The target is a ryanodine receptor Ryr domain-containing protein from an unclassified Bendigovirus, possibly a single domain of it.

Target sequence: MTNPVPQFSVTEIAKIAHEANRALCWALGDDDAGPWEELGEDMQASVEHGVRVVQESEDHGPEELHRQWVMVREAQGWTYGKELDRNGKVHPNLVPYDELPREQQTKDRLFLSVVRSLSGMDVK

Starting minibinder: DERRRLKEELRDALRRVKRLKPEMYEVIIEVIRLAGGVDDDDEDEDEIIEILIKSKSPISPIALRILLQMLKMVLRQAEQQQ

The two are predicted to dock like this:
């Protein structure tokens, strides 16, 4: 698939979207996400996957983005739980989009908007 | 001074984003409202933007610069660089 907006690669968009989200989450008092360079390869790949999902699905909103994230996590053996437990693969956000905290829904909307803008999808 | 200059540049960039990318602007403002603990809409958007700048965990100059760079890239894309 060829994207006609050549200024940014998937990795560049993922980094910019991640860093913008991290900067704004800092204002929320949430600093549990580190700089892009300090993420592991798995986390970087997860963000890059999210970018590709947005680029391939012009009609998808934040609900579909979240649903696909859930499907990937469940395929990896993750299950729902109230508290994050990386060793046990338990994540509190493995719920339908409408049950996510408002803050998480807003972070998902921000990610979508940034990726679409940098990919040139809103121009056409 | 650096922080003050960055704040003014951020405010300018947000004004341009409001005009060119209104959907992104609305999301950014909502994040800022959540950061300030405002459950209901305030009528003063300038006050909401000041919450980001003066939050209890004040955004660092590094984070301000990162956000500003992102906005500039979005604006460049929207304006079709010659």
């Amino acid at each position: 698939m060829t994207n006609p907006v050549p200024q940014f690669s998937v990795t560049e968009i993922a980094k910019i979207a991640h860093e913008a989200n991290r900067a704004l989450c800092w204002a929320l008092g949430d600093d549990d996400a580190g700089p892009w360079e300090e993420l592991g390869e798995d986390m970087q790949a997860s963000v890059e996957h999210g970018v590709r999902v947005v680029q391939e699905s012009e009609d998808h909103g934040p609900e579909e983005l979240h649903r696909q994230w859930v499907m990937v996590r469940e395929a990896q053996g993750w299950t729902y739980g109230k508290e994050l437990d990386r060793n046990g693969k338990v994540h509190p956000n493995l719920v339908p989009y409408d049950e996510l905290p408002r803050e998480q829904q807003t972070k998902d909307r921000l990610f979508l908007s940034v990726v679409r803008s940098l990919s040139g999808m809103d121009v056409k | 001074d650096e922080r003050r200059r960055l704040k003014e540049e951020l405010r300018d960039a947000l004004r341009r984003v409001k005009r060119l990318k209104p959907e992104m602007y609305e999301v950014i403002i909502e994040v800022i409202r959540l950061a300030g603990g405002v459950d209901d809409d305030d009528e003063d958007e300038d006050e909401i933007i000041e919450i980001l700048i003066k939050s209890k965990s004040p955004i660092s100059p590094i984070a301000l610069r990162i956000l500003l760079q992102m906005l500039k890239m979005v604006l460049r894309q929207a304006e079709q660089q010659q």

Every structure and outcome here reflects a prediction model's view of the interface, and none is a laboratory measurement.

## V31F+L34F

In the binder's second helix, V31 rests on target L24, L28 and T106, and L34 on target R102 and T106. Built into the parent sequence, the starting design, V31F+L34F is predicted to preserve binding. F31 adds target C25, K107 and L110, while F34 trades T106 for E103. The patch seems to have room for rings without rewarding them, and the parent stays.

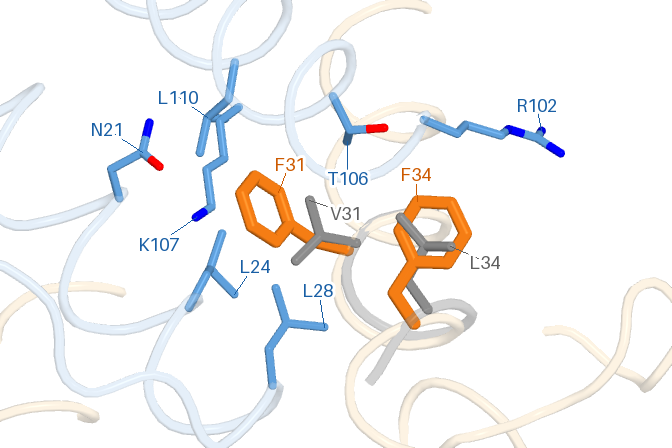
V31F+L34F beside target L24, L28, R102, T106 and L110, with old side chains gray, new ones orange and target residues blue. Each close-up shows one of several predicted models, with close polar atoms joined by dashes; the text goes by what most predictions agree on, which may be fewer bonds.

## M24N+S60M

Binder M24, in helix 2, lies against target S113 and V114, while loop residue S60 grazes target W26. M24N+S60M is predicted to be strongly detrimental. The model finds no convincing placement for this variant. A short, polar asparagine probably covers V114 poorly, though S60M may contribute.

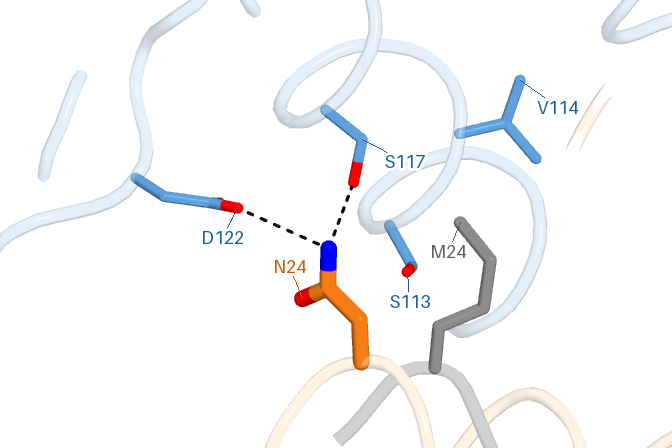
M24N with target S113, V114, S117 and D122.

## V27E+Q77L

Binder V27, in helix 2, contacts target R109 and L110. Q77, in helix 4, skims target V5, Q7, F8 and S117 through G120. I read V27E+Q77L as a large predicted loss. E27 forms a salt bridge with R109 but leaves L110, and L77 meets target F8 and I16. The binder shifts, losing the salt bridge between its K21 and target D122. The new charge pair may be poor compensation for nonpolar contact with L110.

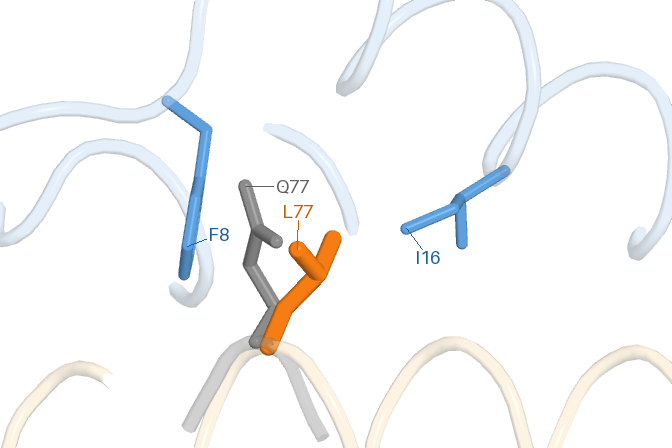
Q77L near target F8 and I16, with the old binder laid onto the new pose.

## V27S+S60I

This variant again replaces binder V27, on target R109 and L110, and S60, at the edge of target W26. For V27S+S60I, the computed verdict is strongly unfavorable. S27 hardly reaches the target, and I60 meets target A27. The pose moves, and binder E30 loses its salt bridge to R109. Serine is plausibly too small and polar for valine's place, although neither replacement is tested alone.

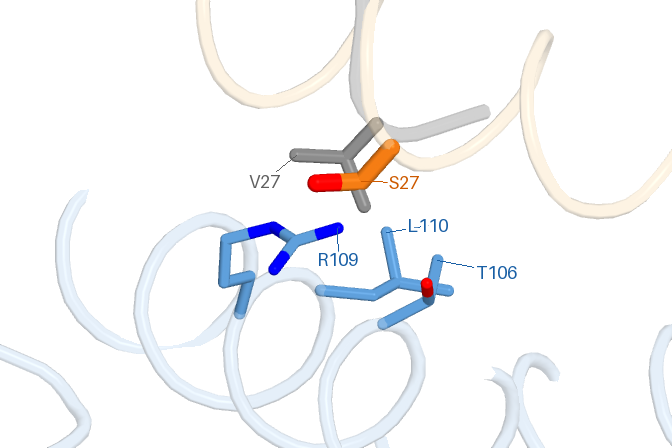
V27S with target T106, R109 and L110.

## A63S+Q77M

In helix 4, binder A63 sits on target A23, and Q77 lightly touches the region around target F8 and L118. In the model, A63S+Q77M greatly loosens binding. S63 keeps only marginal contact with A23, while M77 settles against F8 and L118. These modest changes do not explain so large a drop.

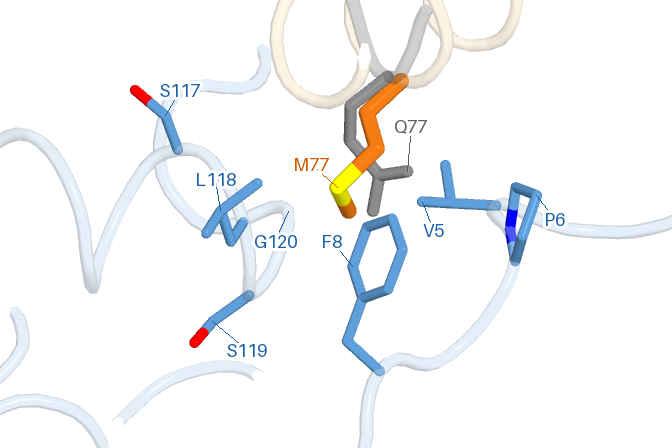
Q77M among target V5, P6, F8 and S117 through G120.

## K21R+A35F

Binder K21, in a loop, pairs with target D122, and A35, in helix 2, touches target A27 and L28. Applied to this binder, K21R+A35F is predicted to be beneficial. R21 gives up the salt bridge and lies on target V123, while F35 spreads across target C25, L28, D30, E103 and K107. Binder I32 and L52 also gain L28, and E30 hydrogen-bonds to target T106. Broader coverage around L28 may explain the gain, but the replacements share the credit. This variant becomes the parent sequence.

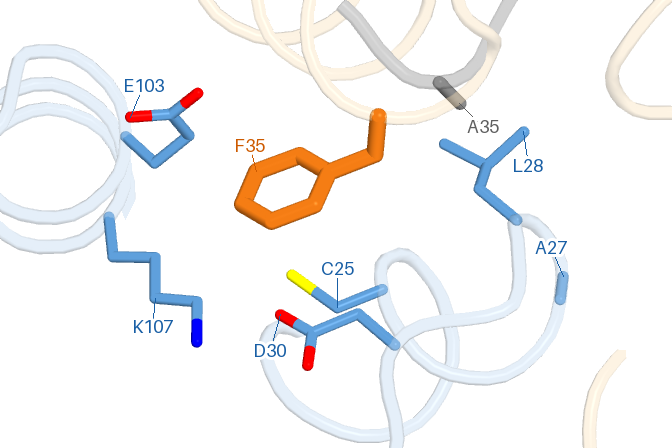
A35F with target C25, A27, L28, D30, E103 and K107.

## E30S+I66Q

Binder E30, in helix 2, forms salt bridges with target R102 and R109 and a hydrogen bond with T106. I66, in helix 4, leans on target E19 and A23. I count E30S+I66Q as a heavy predicted loss. No reliable complex emerges. Serine cannot balance the two arginines and glutamine makes a nonpolar contact polar, so either could be responsible.

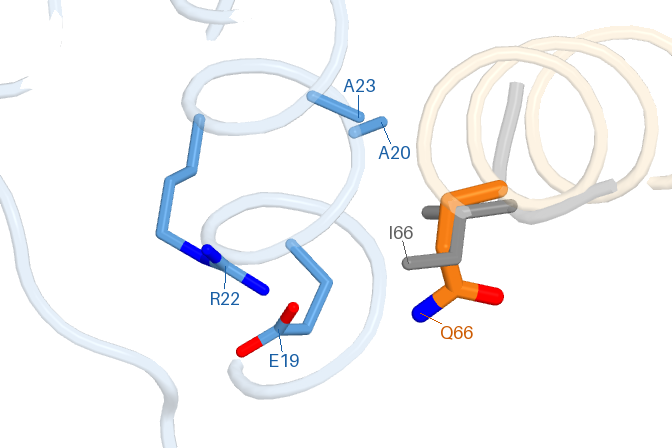
I66Q near target E19, A20, R22 and A23, with the variant laid onto the earlier design's pose.

## Q77L+Q81I

Near the binder's C-terminus, Q77 and Q81 both touch target G120, and Q81 hydrogen-bonds to its backbone. The prediction for Q77L+Q81I is sharply unfavorable. The model cannot place the binder with confidence. Neither new side chain can hydrogen-bond, which suggests that this stretch of target backbone prefers polar partners.

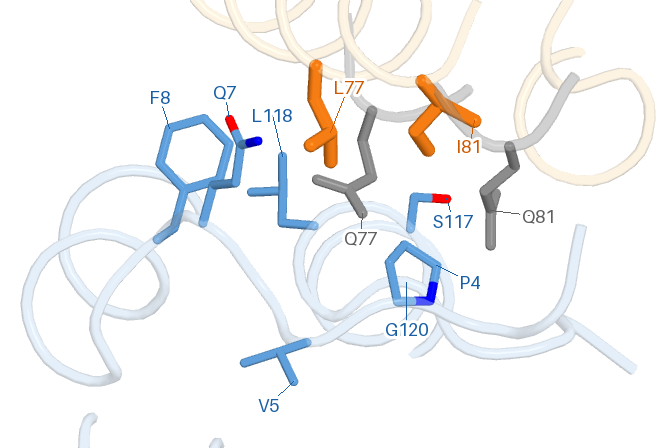
Q77L+Q81I with target P4, V5, F8, L118 and G120.

## K56Q+A63S

Binder loop residue K56 has no consistent target contact, while A63 touches target A23 and W26. Introduced into the parent sequence, K56Q+A63S leaves predicted binding about the same. Q56 also stays clear of the target, and S63 only brushes A23. Since serine is tolerated here, Q77M becomes the likelier cause of the drop with A63S+Q77M, although the parent differs. Neither replacement is kept.

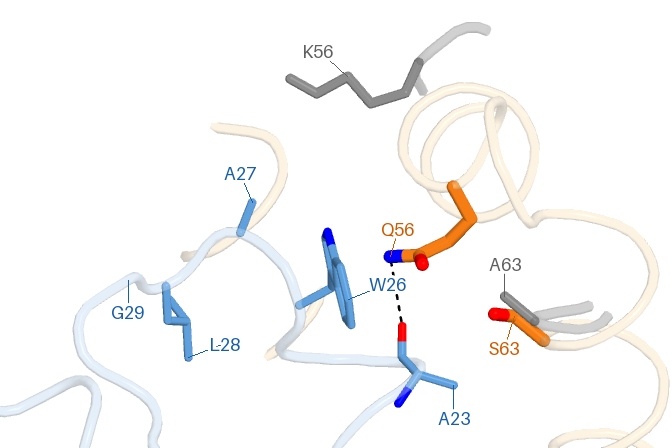
K56Q+A63S with target A23, W26, A27, L28 and G29.

## M24L+A63G

Binder M24 covers target S113 and V114, and A63 lies against target A23 and W26. M24L+A63G is predicted to help binding. L24 on the binder keeps both of methionine's partners, while G63 scarcely meets A23. The hydrogen bond from binder E30 to target T106 disappears, as do contacts from binder I32 and F35. The contacts do not explain the gain, though leucine may offer similar nonpolar cover with less flexibility. Both replacements enter the parent sequence.

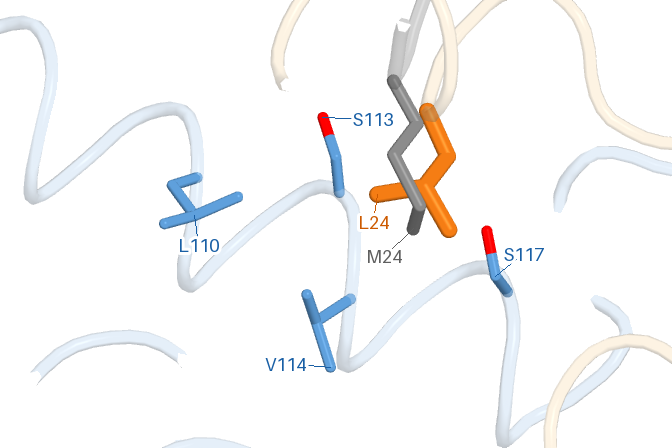
M24L with target L110, S113, V114 and S117.

## M73I+Q80A

In helix 4, binder M73 reaches target F8, I16 and L118, and Q80 rests on target P6. I take M73I+Q80A to be a predicted loss. I73 keeps F8 and L118 but misses I16, as does binder Q69, and A80 only grazes P6. Both new side chains are shorter, so reduced reach is a likely cause.

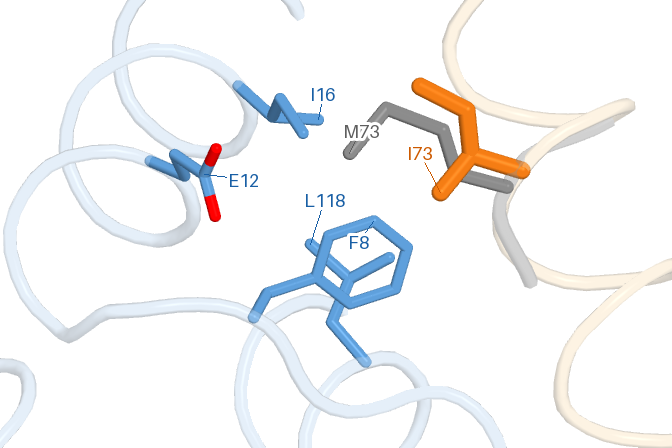
M73I with target F8, E12, I16 and L118.

## I66R+Q77F

Binder I66 contacts target E19, and Q77 contacts target G120. The computed effect of I66R+Q77F is strongly unfavorable. R66 forms a salt bridge with E19 but also approaches target R22, whose like charge may offset the benefit. F77 meets target V5, F8 and L118, while binder Q81 loses G120 and Q69 loses target I16, so the ring may unsettle its neighbors.

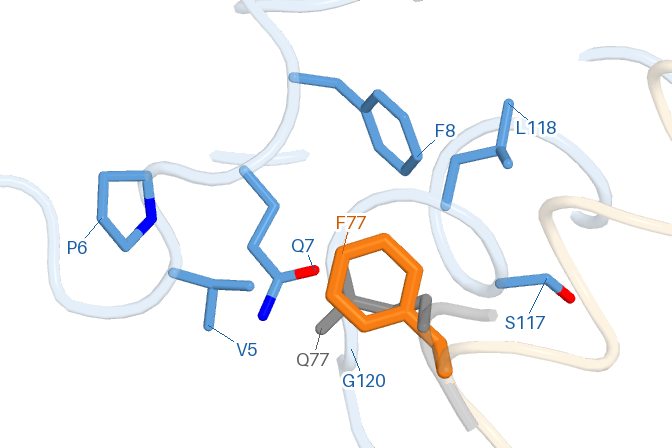
Q77F among target V5, P6, F8, L118 and G120.

## S60Q+Q77F

Binder S60 now has no lasting target contact, and Q77 sits on target G120. In the model, S60Q+Q77F weakens binding. Q60 remains off the interface. F77 contacts target V5, P6, F8 and L118 through G120, but binder L67 loses target L24 and Q69 loses target I16. Phenylalanine is the likelier cause, with local packing apparently gained at a cost further along the helix. The milder drop than with I66R+Q77F hints that R66 carries its own penalty.

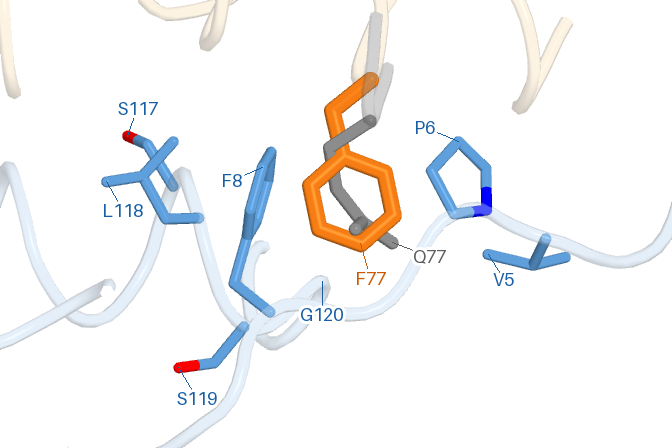
Q77F with target V5, P6, F8 and S117 through G120.

## V27T+M73I

Binder V27 lies on target R109 and L110, and M73 spans target F8, I16 and L118. V27T+M73I is predicted to be very harmful to binding. T27 keeps both partners, but I73 holds only F8, and binder L67, Q69 and Q77 each lose a contact. Threonine matches valine's shape but brings a hydroxyl to a nonpolar contact, which may compound isoleucine's short reach.

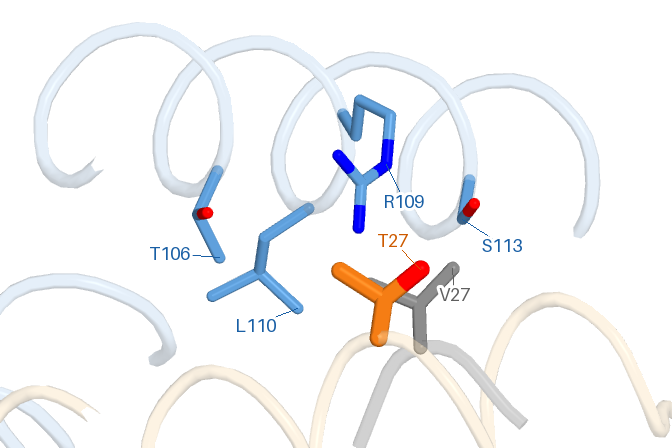
V27T with target T106, R109, L110 and S113.

## M73I+Q80N

Binder M73, on target F8, I16 and L118, is replaced this time together with Q80, on target P6. To my reading, M73I+Q80N is a major predicted loss. I73 and binder Q69 again miss I16, N80 makes no stable contact, and binder Q81 leaves target G120. Only position 80 differs from M73I+Q80A, so asparagine appears to suit it less than alanine, perhaps because it favors helices less.

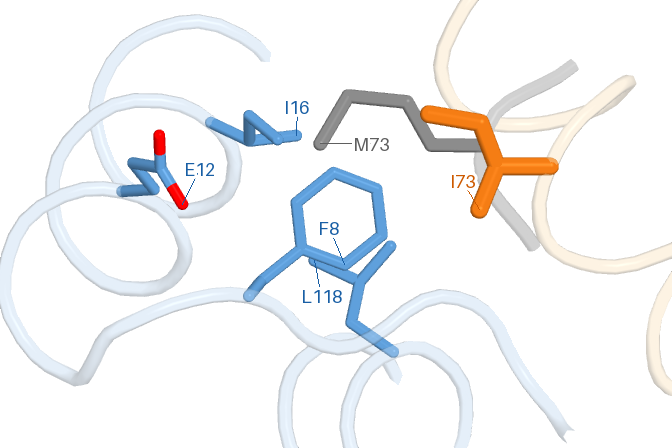
M73I beside target F8, E12, I16 and L118.

## E30L+F35L

Binder E30 bridges target R102 and R109 and touches T106, while F35 in this parent only brushes target L24 and L28. For E30L+F35L, the prediction is strongly unfavorable. The model gives no dependable pose. With F35 so lightly engaged, losing the charge at position 30 is the more plausible cause, consistent with E30S+I66Q.

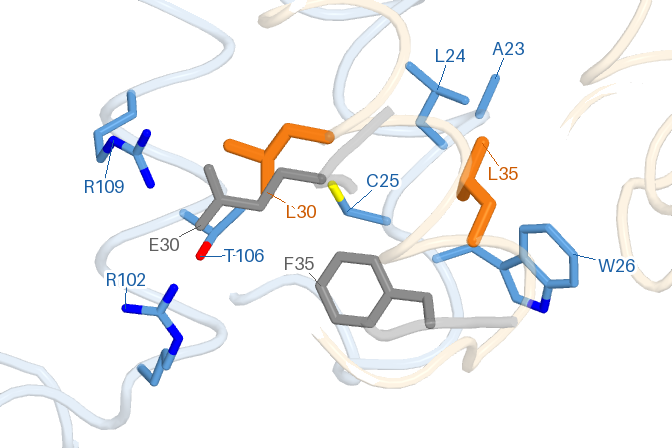
E30L+F35L near target L24, R102, T106 and R109, with the variant laid onto the earlier design's pose.

## The resulting design

The best design carries K21R+M24L+A35F+A63G. Its interface is modelled with confidence, and its predicted binding is far better than that of the starting design.

Final sequence: DERRRLKEELRDALRRVKRLRPELYEVIIEVIRLFGGVDDDDEDEDEIIEILIKSKSPISPIGLRILLQMLKMVLRQAEQQQ

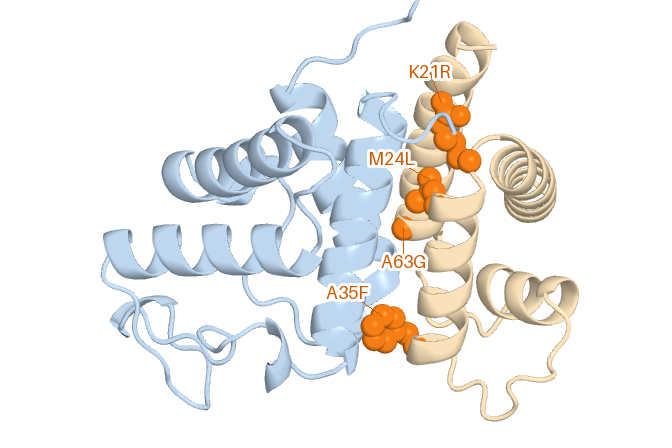
The whole final complex, with the target pale blue, the binder pale orange and side chains that differ from the start as orange spheres.

## What the target asks of a binder

Because replacements come in pairs, these preferences are inferences. On binder helix 2, the predictions favor leucine at 24 against target S113 and V114, valine at 27 against R109 and L110, and glutamate at 30 between R102 and R109. Every variant with a polar residue at 24 or 27, or without the charge at 30, fares much worse. Positions 31 and 34 accept either aliphatic or aromatic side chains. R21 and F35 arrive together with a gain, though F35 ends up only lightly engaged.

On helix 4, the predictions favor a small residue at 63, isoleucine at 66 by target E19, and a long, flexible methionine at 73 reaching F8, I16 and L118. Binder L67, M70 and V74 supply further nonpolar contacts but are never varied. Glutamines are preferred at 77, 80 and 81, beside target P6 and G120.

The predictions argue against isoleucine at 73, large hydrophobic residues at 77, and new salt bridges that sacrifice nonpolar packing or sit beside a like charge.